# Tuning a minibinder against CheX, round by round

The target, chemotaxis protein CheX from Alicyclobacillus: MEILSPMTELIDGIGNALGTVLPLPVSLGTPDVVDGAVYQPEMGVLVGVTGDFRGRIIIQASQSVFSSFGMNMYGMALEGDMLESFVGEIGNMIAGSTCTVISQKGLTLDITPPTVLVGHTKLSGFAHALKIPVDIDGVGELQVLLVLEEHLSQQ

The starting design, a 64-residue minibinder: MRLRILKGNFFPVRDGEYDLDLLMESDEGDKEVFMLRYRAEDRYVTVVFDGEEFEVPLEEARRR

The site was mostly β-sheet. Binder strand 3 paired through its backbone with target K122 and S124, while strands 1 and 2 lay across a face containing target L46, G48, T50, R56 and L117. A binder loop reached toward target R54 and E149.

Every binding verdict here came from a prediction, and the structures were also computed rather than measured. Each round made its substitutions on the parent, meaning the best design so far, and was judged against it.

## The paired strand and the neighboring loop

In round 1, with E32→K/F34→M, the binder was predicted to grip the target worse. Binder E32, on strand 3, had rested against target K122 and hydrogen-bonded to target S124. Lysine lost that bond and put a positive charge beside another. Position 34 only grazed target S124 with either side chain, so I suspect repulsion, although the substitutions were not separated.

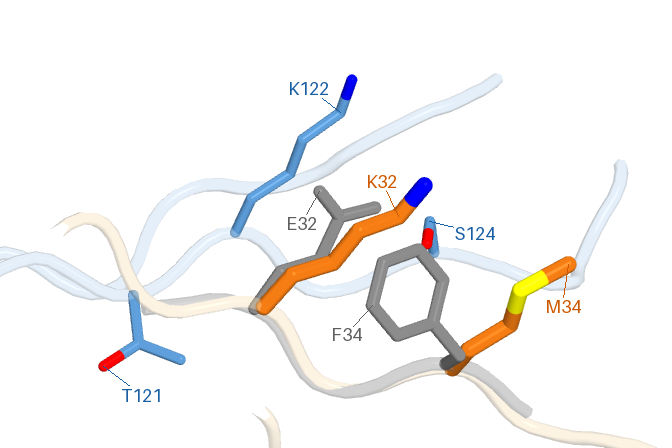
E32→K/F34→M near target T121, K122 and S124, with old side chains in gray, new ones in orange and target residues in blue. Throughout, dashed lines are the polar contacts of just the one model drawn; the text goes by what most predictions agree on, which may be fewer bonds.

The predicted outcome of K31→D in round 2 was a loss of binding. Binder K31 had hydrogen-bonded to the backbone of target V118, leaned on target T121 and paired with the backbone of target K122. The aspartate variant could not be placed reliably. A short, acidic side chain cannot donate to a backbone carbonyl as lysine can, which may explain the loss.

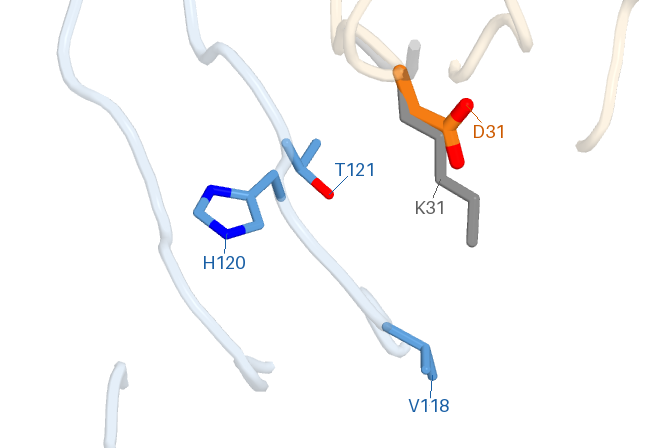
K31→D beside target V118, H120 and T121.

Round 3's E32→R/M35→F variant showed reduced binding in the model. Arginine again set a positive charge next to target K122. Farther along strand 3, binder M35 had fitted among target R56, G125, F126 and V147. Phenylalanine reached target L46 and L152 but gave up target V147 and the backbone pairing with target S124. Either the charge or the rigid ring could have been responsible.

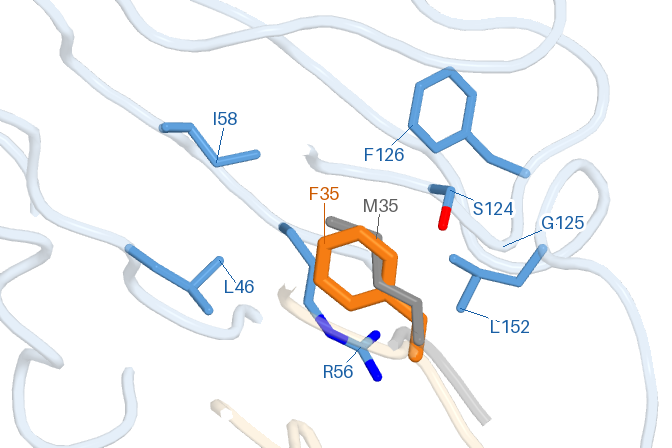
M35→F among target L46, R56, S124, F126 and L152.

For round 4, the prediction was that R14→P/R37→W weakened binding greatly. Binder R14 in the loop and R37 on strand 3 had both formed salt bridges with target E149, and the variant had no dependable placement. Removing both partners of that glutamate at once may have been costly, but so might a proline stiffening the loop or a bulky tryptophan at the interface.

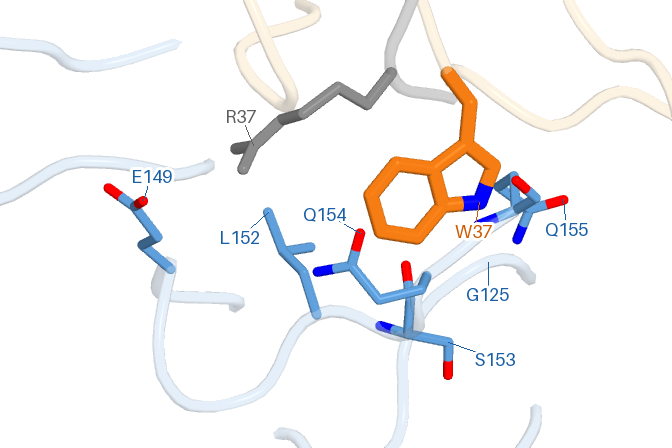
R37→W laid onto the parent's pose, near target G125, E149 and L152.

With V13→D/M35→S in round 5, the binder was expected to grip about the same. Aspartate lost the contact that binder V13 had made with target R54, and binder D19 let go of target R56. Serine gave up methionine's nonpolar contacts but hydrogen-bonded to target R56 and kept the backbone pairing with target S124. That suggested a large side chain at position 35 was optional. The starting design remained the parent.

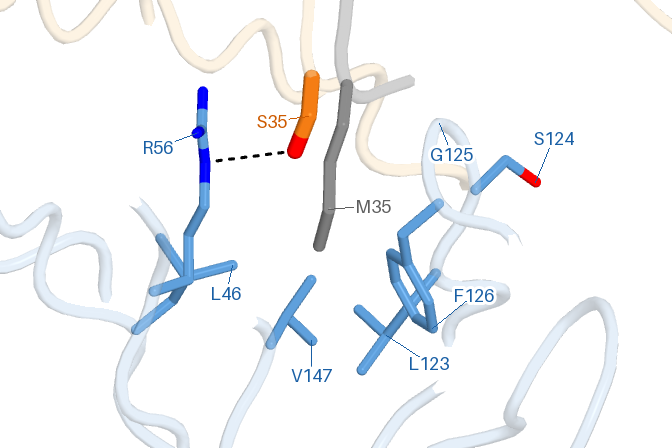
M35→S near target R56, S124, F126 and V147.

## The leucine patch and the strands around it

In round 6, the computed outcome of V33→L was a gain in binding. Binder V33, on strand 3, had touched target L117 and L123. Leucine traded target L117 for L46 while keeping the L123 contact and the backbone bonds to target K122 and S124. Its extra carbon probably let it sit more snugly in this hydrophobic patch without disturbing the strand. This design became the parent.

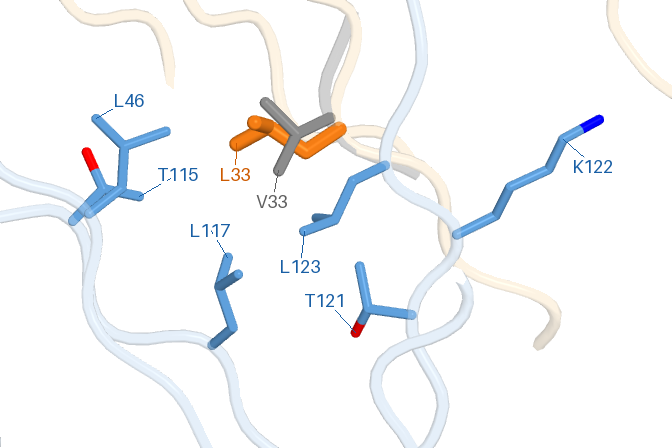
V33→L among target L46, L117 and L123.

Round 7's L20→Y/D21→E variant showed sharply reduced predicted binding. Both positions lay on strand 2. Binder D21 had touched target L46 and formed a salt bridge with target R56, and glutamate did the same. Position 20 went from brushing target R56 to making a backbone hydrogen bond with it. Binder L36 lost its contact with target Q155, but these changes did little to explain so large a drop.

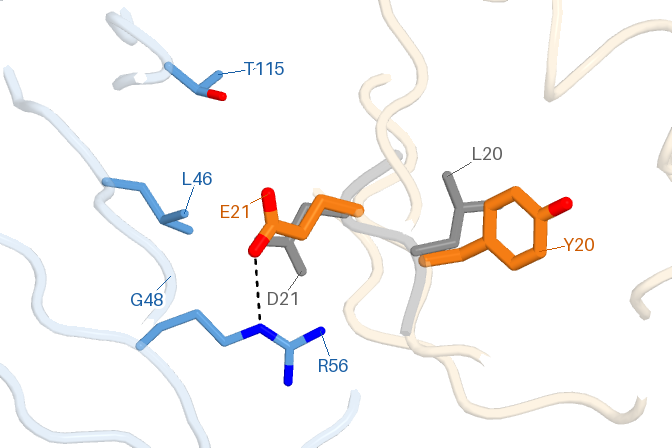
L20→Y/D21→E near target L46, G48 and R56.

The model's verdict in round 8 was that L23→R/L36→Y weakened binding severely. Binder L23 on strand 2 had rested on target L117, and binder L36 on target Q155 at the end of that chain. No trustworthy arrangement emerged for the variant. Arginine seemed a poor match for a leucine surface, though the tyrosine may have contributed too.

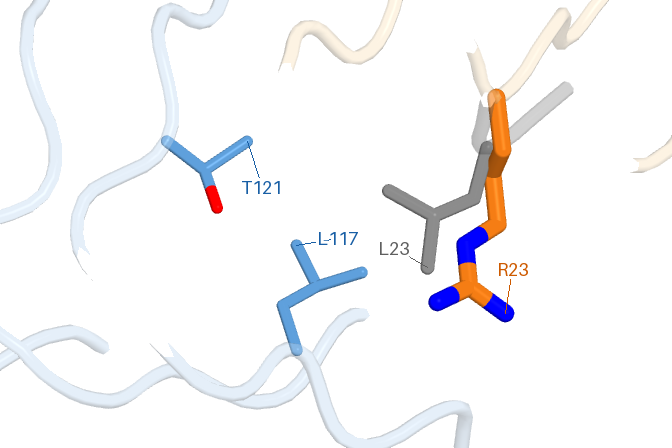
L23→R beside target L117 and T121.

With L23→E/E32→D in round 9, the binder was predicted to grip far worse. Its position on the target was again uncertain. Aspartate shortened the side chain beside target K122 and S124 but kept its charge, whereas glutamate replaced a nonpolar partner of target L117. Both charges had now appeared at binder position 23 in much poorer designs, hinting that it needed to stay hydrophobic.

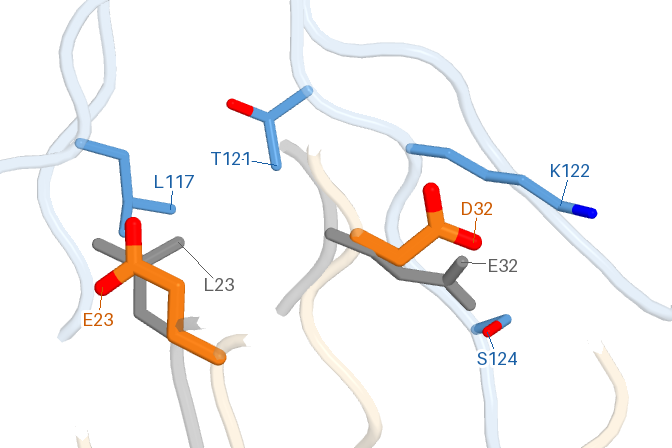
L23→E/E32→D near target L117, K122 and S124.

The modelled outcome of L36→F in round 10 was a loss of binding. Phenylalanine lay against target Q155 just as leucine had, so the contacts did not account for it. This lone substitution did raise the possibility that the aromatic ring at binder position 36 shared the blame in round 8.

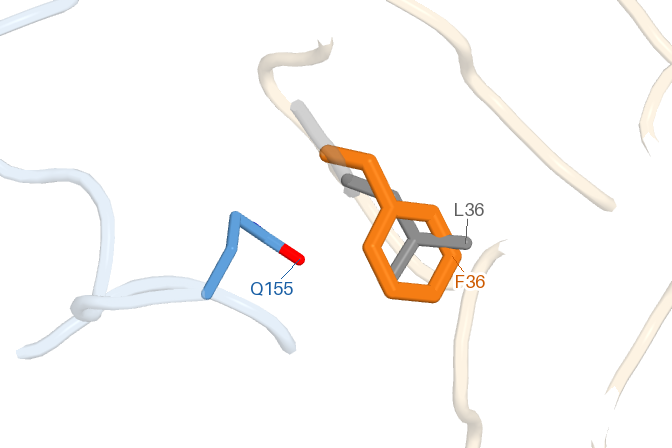
L36→F next to target Q155.

Round 11's V13→Q/E32→D variant showed essentially unchanged predicted binding. Binder V13 had touched target R54 and made a backbone hydrogen bond with it, while glutamine only skimmed it. Aspartate stayed against target K122 but lost the hydrogen bond to target S124. Elsewhere, binder N9 switched its hydrogen bonding from target T115 to T112 and P113.

I inferred that charge mattered more at binder position 32 than the bond to target S124. This also made L23→E the likelier cause of the drop in round 9.

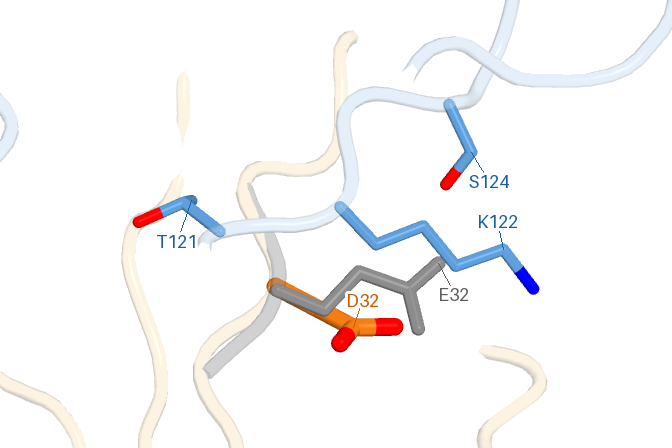
E32→D beside target T121, K122 and S124.

For round 12, the expectation from the model was that F11→S/K31→F weakened binding greatly. Binder F11, on strand 1, had covered target G48 and T112. Glycine leaves room that a ring can fill and serine cannot. Phenylalanine at binder position 31, meanwhile, had no side-chain donor for the backbone of target V118. The complex could not be modelled with confidence, and either substitution might have been the cause.

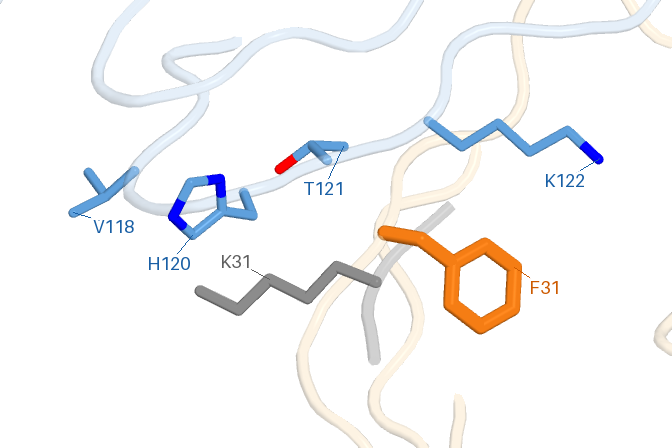
K31→F laid onto the parent's pose, near target V118, H120, T121 and K122.

With L33→F in round 13, the binder was computed to grip worse. The ring kept leucine's contacts with target L46 and L123, added target L117 and preserved the strand pairing. However, binder D21 lost touch with target L46, and binder L36 with target Q155. Perhaps phenylalanine crowded its neighbors, since leucine had now outperformed both a smaller and a larger side chain. The V33→L design stayed the parent.

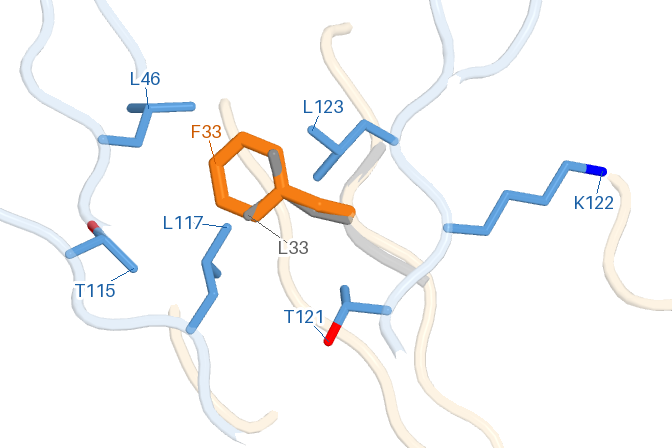
L33→F among target L46, L117 and L123.

## Strand 1 and the area around target R54 and E149

The predicted outcome of N9→Q/P57→D in round 14 was a gain in binding. Binder N9 had hydrogen-bonded to target T115, whereas the longer glutamine lay against target T112. Binder F11 picked up target R56, and binder V13 stopped resting on target R54. Position 57, on strand 5, made no lasting contact with either side chain, so any effect there was presumably indirect. Neither substitution could be credited alone, and both were carried forward.

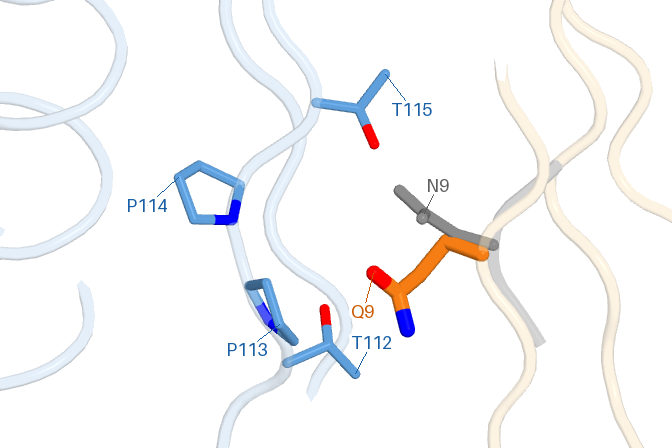
N9→Q alongside target T112, P113, P114 and T115.

Round 15's Y18→R/R64→H variant showed improved binding in the prediction. Neither original residue had engaged the target consistently, and only the new arginine, on strand 2, came within grazing distance of target R54. The clearer changes were nearby, where binder R14 settled against target R54, and binder R37 gained a salt bridge with target E149 and a contact with target L152. The benefit may therefore have come from repositioned neighbors. Both substitutions entered the new parent.

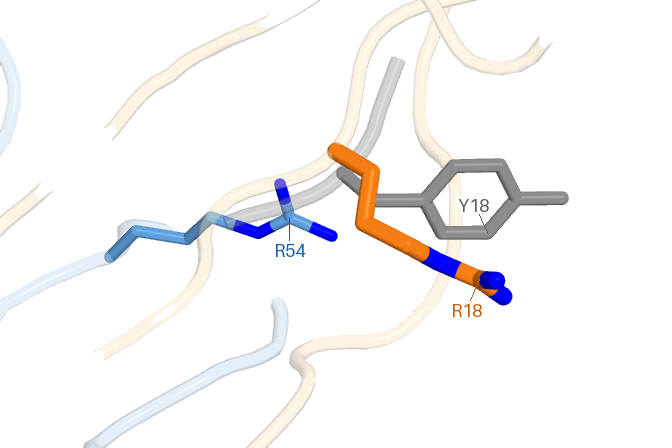
Y18→R near target R54.

In round 16, the calculation suggested that P12→D/R18→Q weakened binding. Binder P12, in the loop, had sat against target T50 and made a backbone hydrogen bond to target R54. Aspartate kept neither, and glutamine lost arginine's faint contact with target R54. Binder Q9 and R37 also slipped off target P113 and L152, respectively. Proline may have held the loop in a useful shape, though the paired change left that unproven.

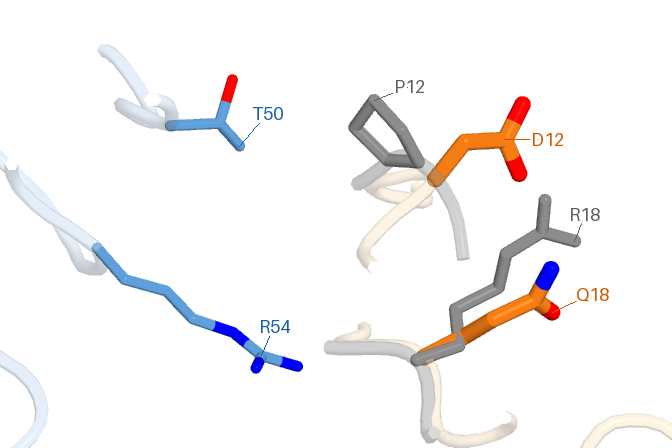
P12→D/R18→Q near target T50 and R54.

With R37→N in round 17, the binder was predicted to grip about the same. Asparagine lost both the salt bridge with target E149 and the contact with target L152. Binder E17 moved against target R54 as binder R14 moved away, easing a close approach of positive charges. R37 thus looked dispensable, so losing its salt bridge alone probably explained little of round 4. The parent was retained.

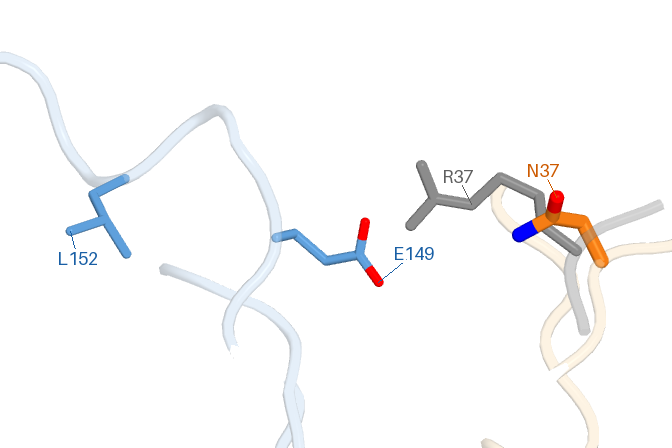
R37→N beside target E149 and L152.

## What this surface wants

The best design came from round 15 and carried N9→Q/Y18→R/V33→L/P57→D/R64→H. It was predicted to bind far better than the starting design, with a confidently modelled interface.

Its sequence: MRLRILKGQFFPVRDGERDLDLLMESDEGDKELFMLRYRAEDRYVTVVFDGEEFEVDLEEARRH

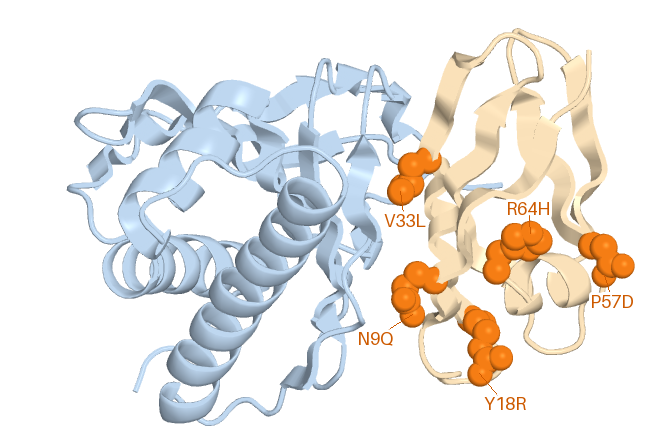
The whole final complex, with the target in pale blue, the binder in pale orange and side chains that differ from the start as orange spheres.

The predictions favored a binder strand paired with target K122 and S124, carrying a long hydrogen-bond donor at position 31, an acid at 32 and leucine at 33, facing target L46. The evidence for K31 and L33 was the most direct, because it came from single substitutions.

Around that strand, the better-scoring binders kept hydrophobic L23 against target L117, aromatic F11 over target G48, and P12 against target T50. Binder D19 and D21 supplied acids for target R56, and binder R14 paired with target E149. These preferences rested on paired substitutions or contacts alone, as did the case for binder Q9 and R18. Binder positions 13, 35 and 37 looked more forgiving, accepting some polar replacements.

The predictions argued against an acid at binder position 31 and phenylalanine at 33 or 36. More tentatively, they disfavored a positive charge at 32, either charge at 23, and the pairs R14→P/R37→W and L20→Y/D21→E. Around the leucine patch, they favored a side chain that fitted over one that simply touched more of the target.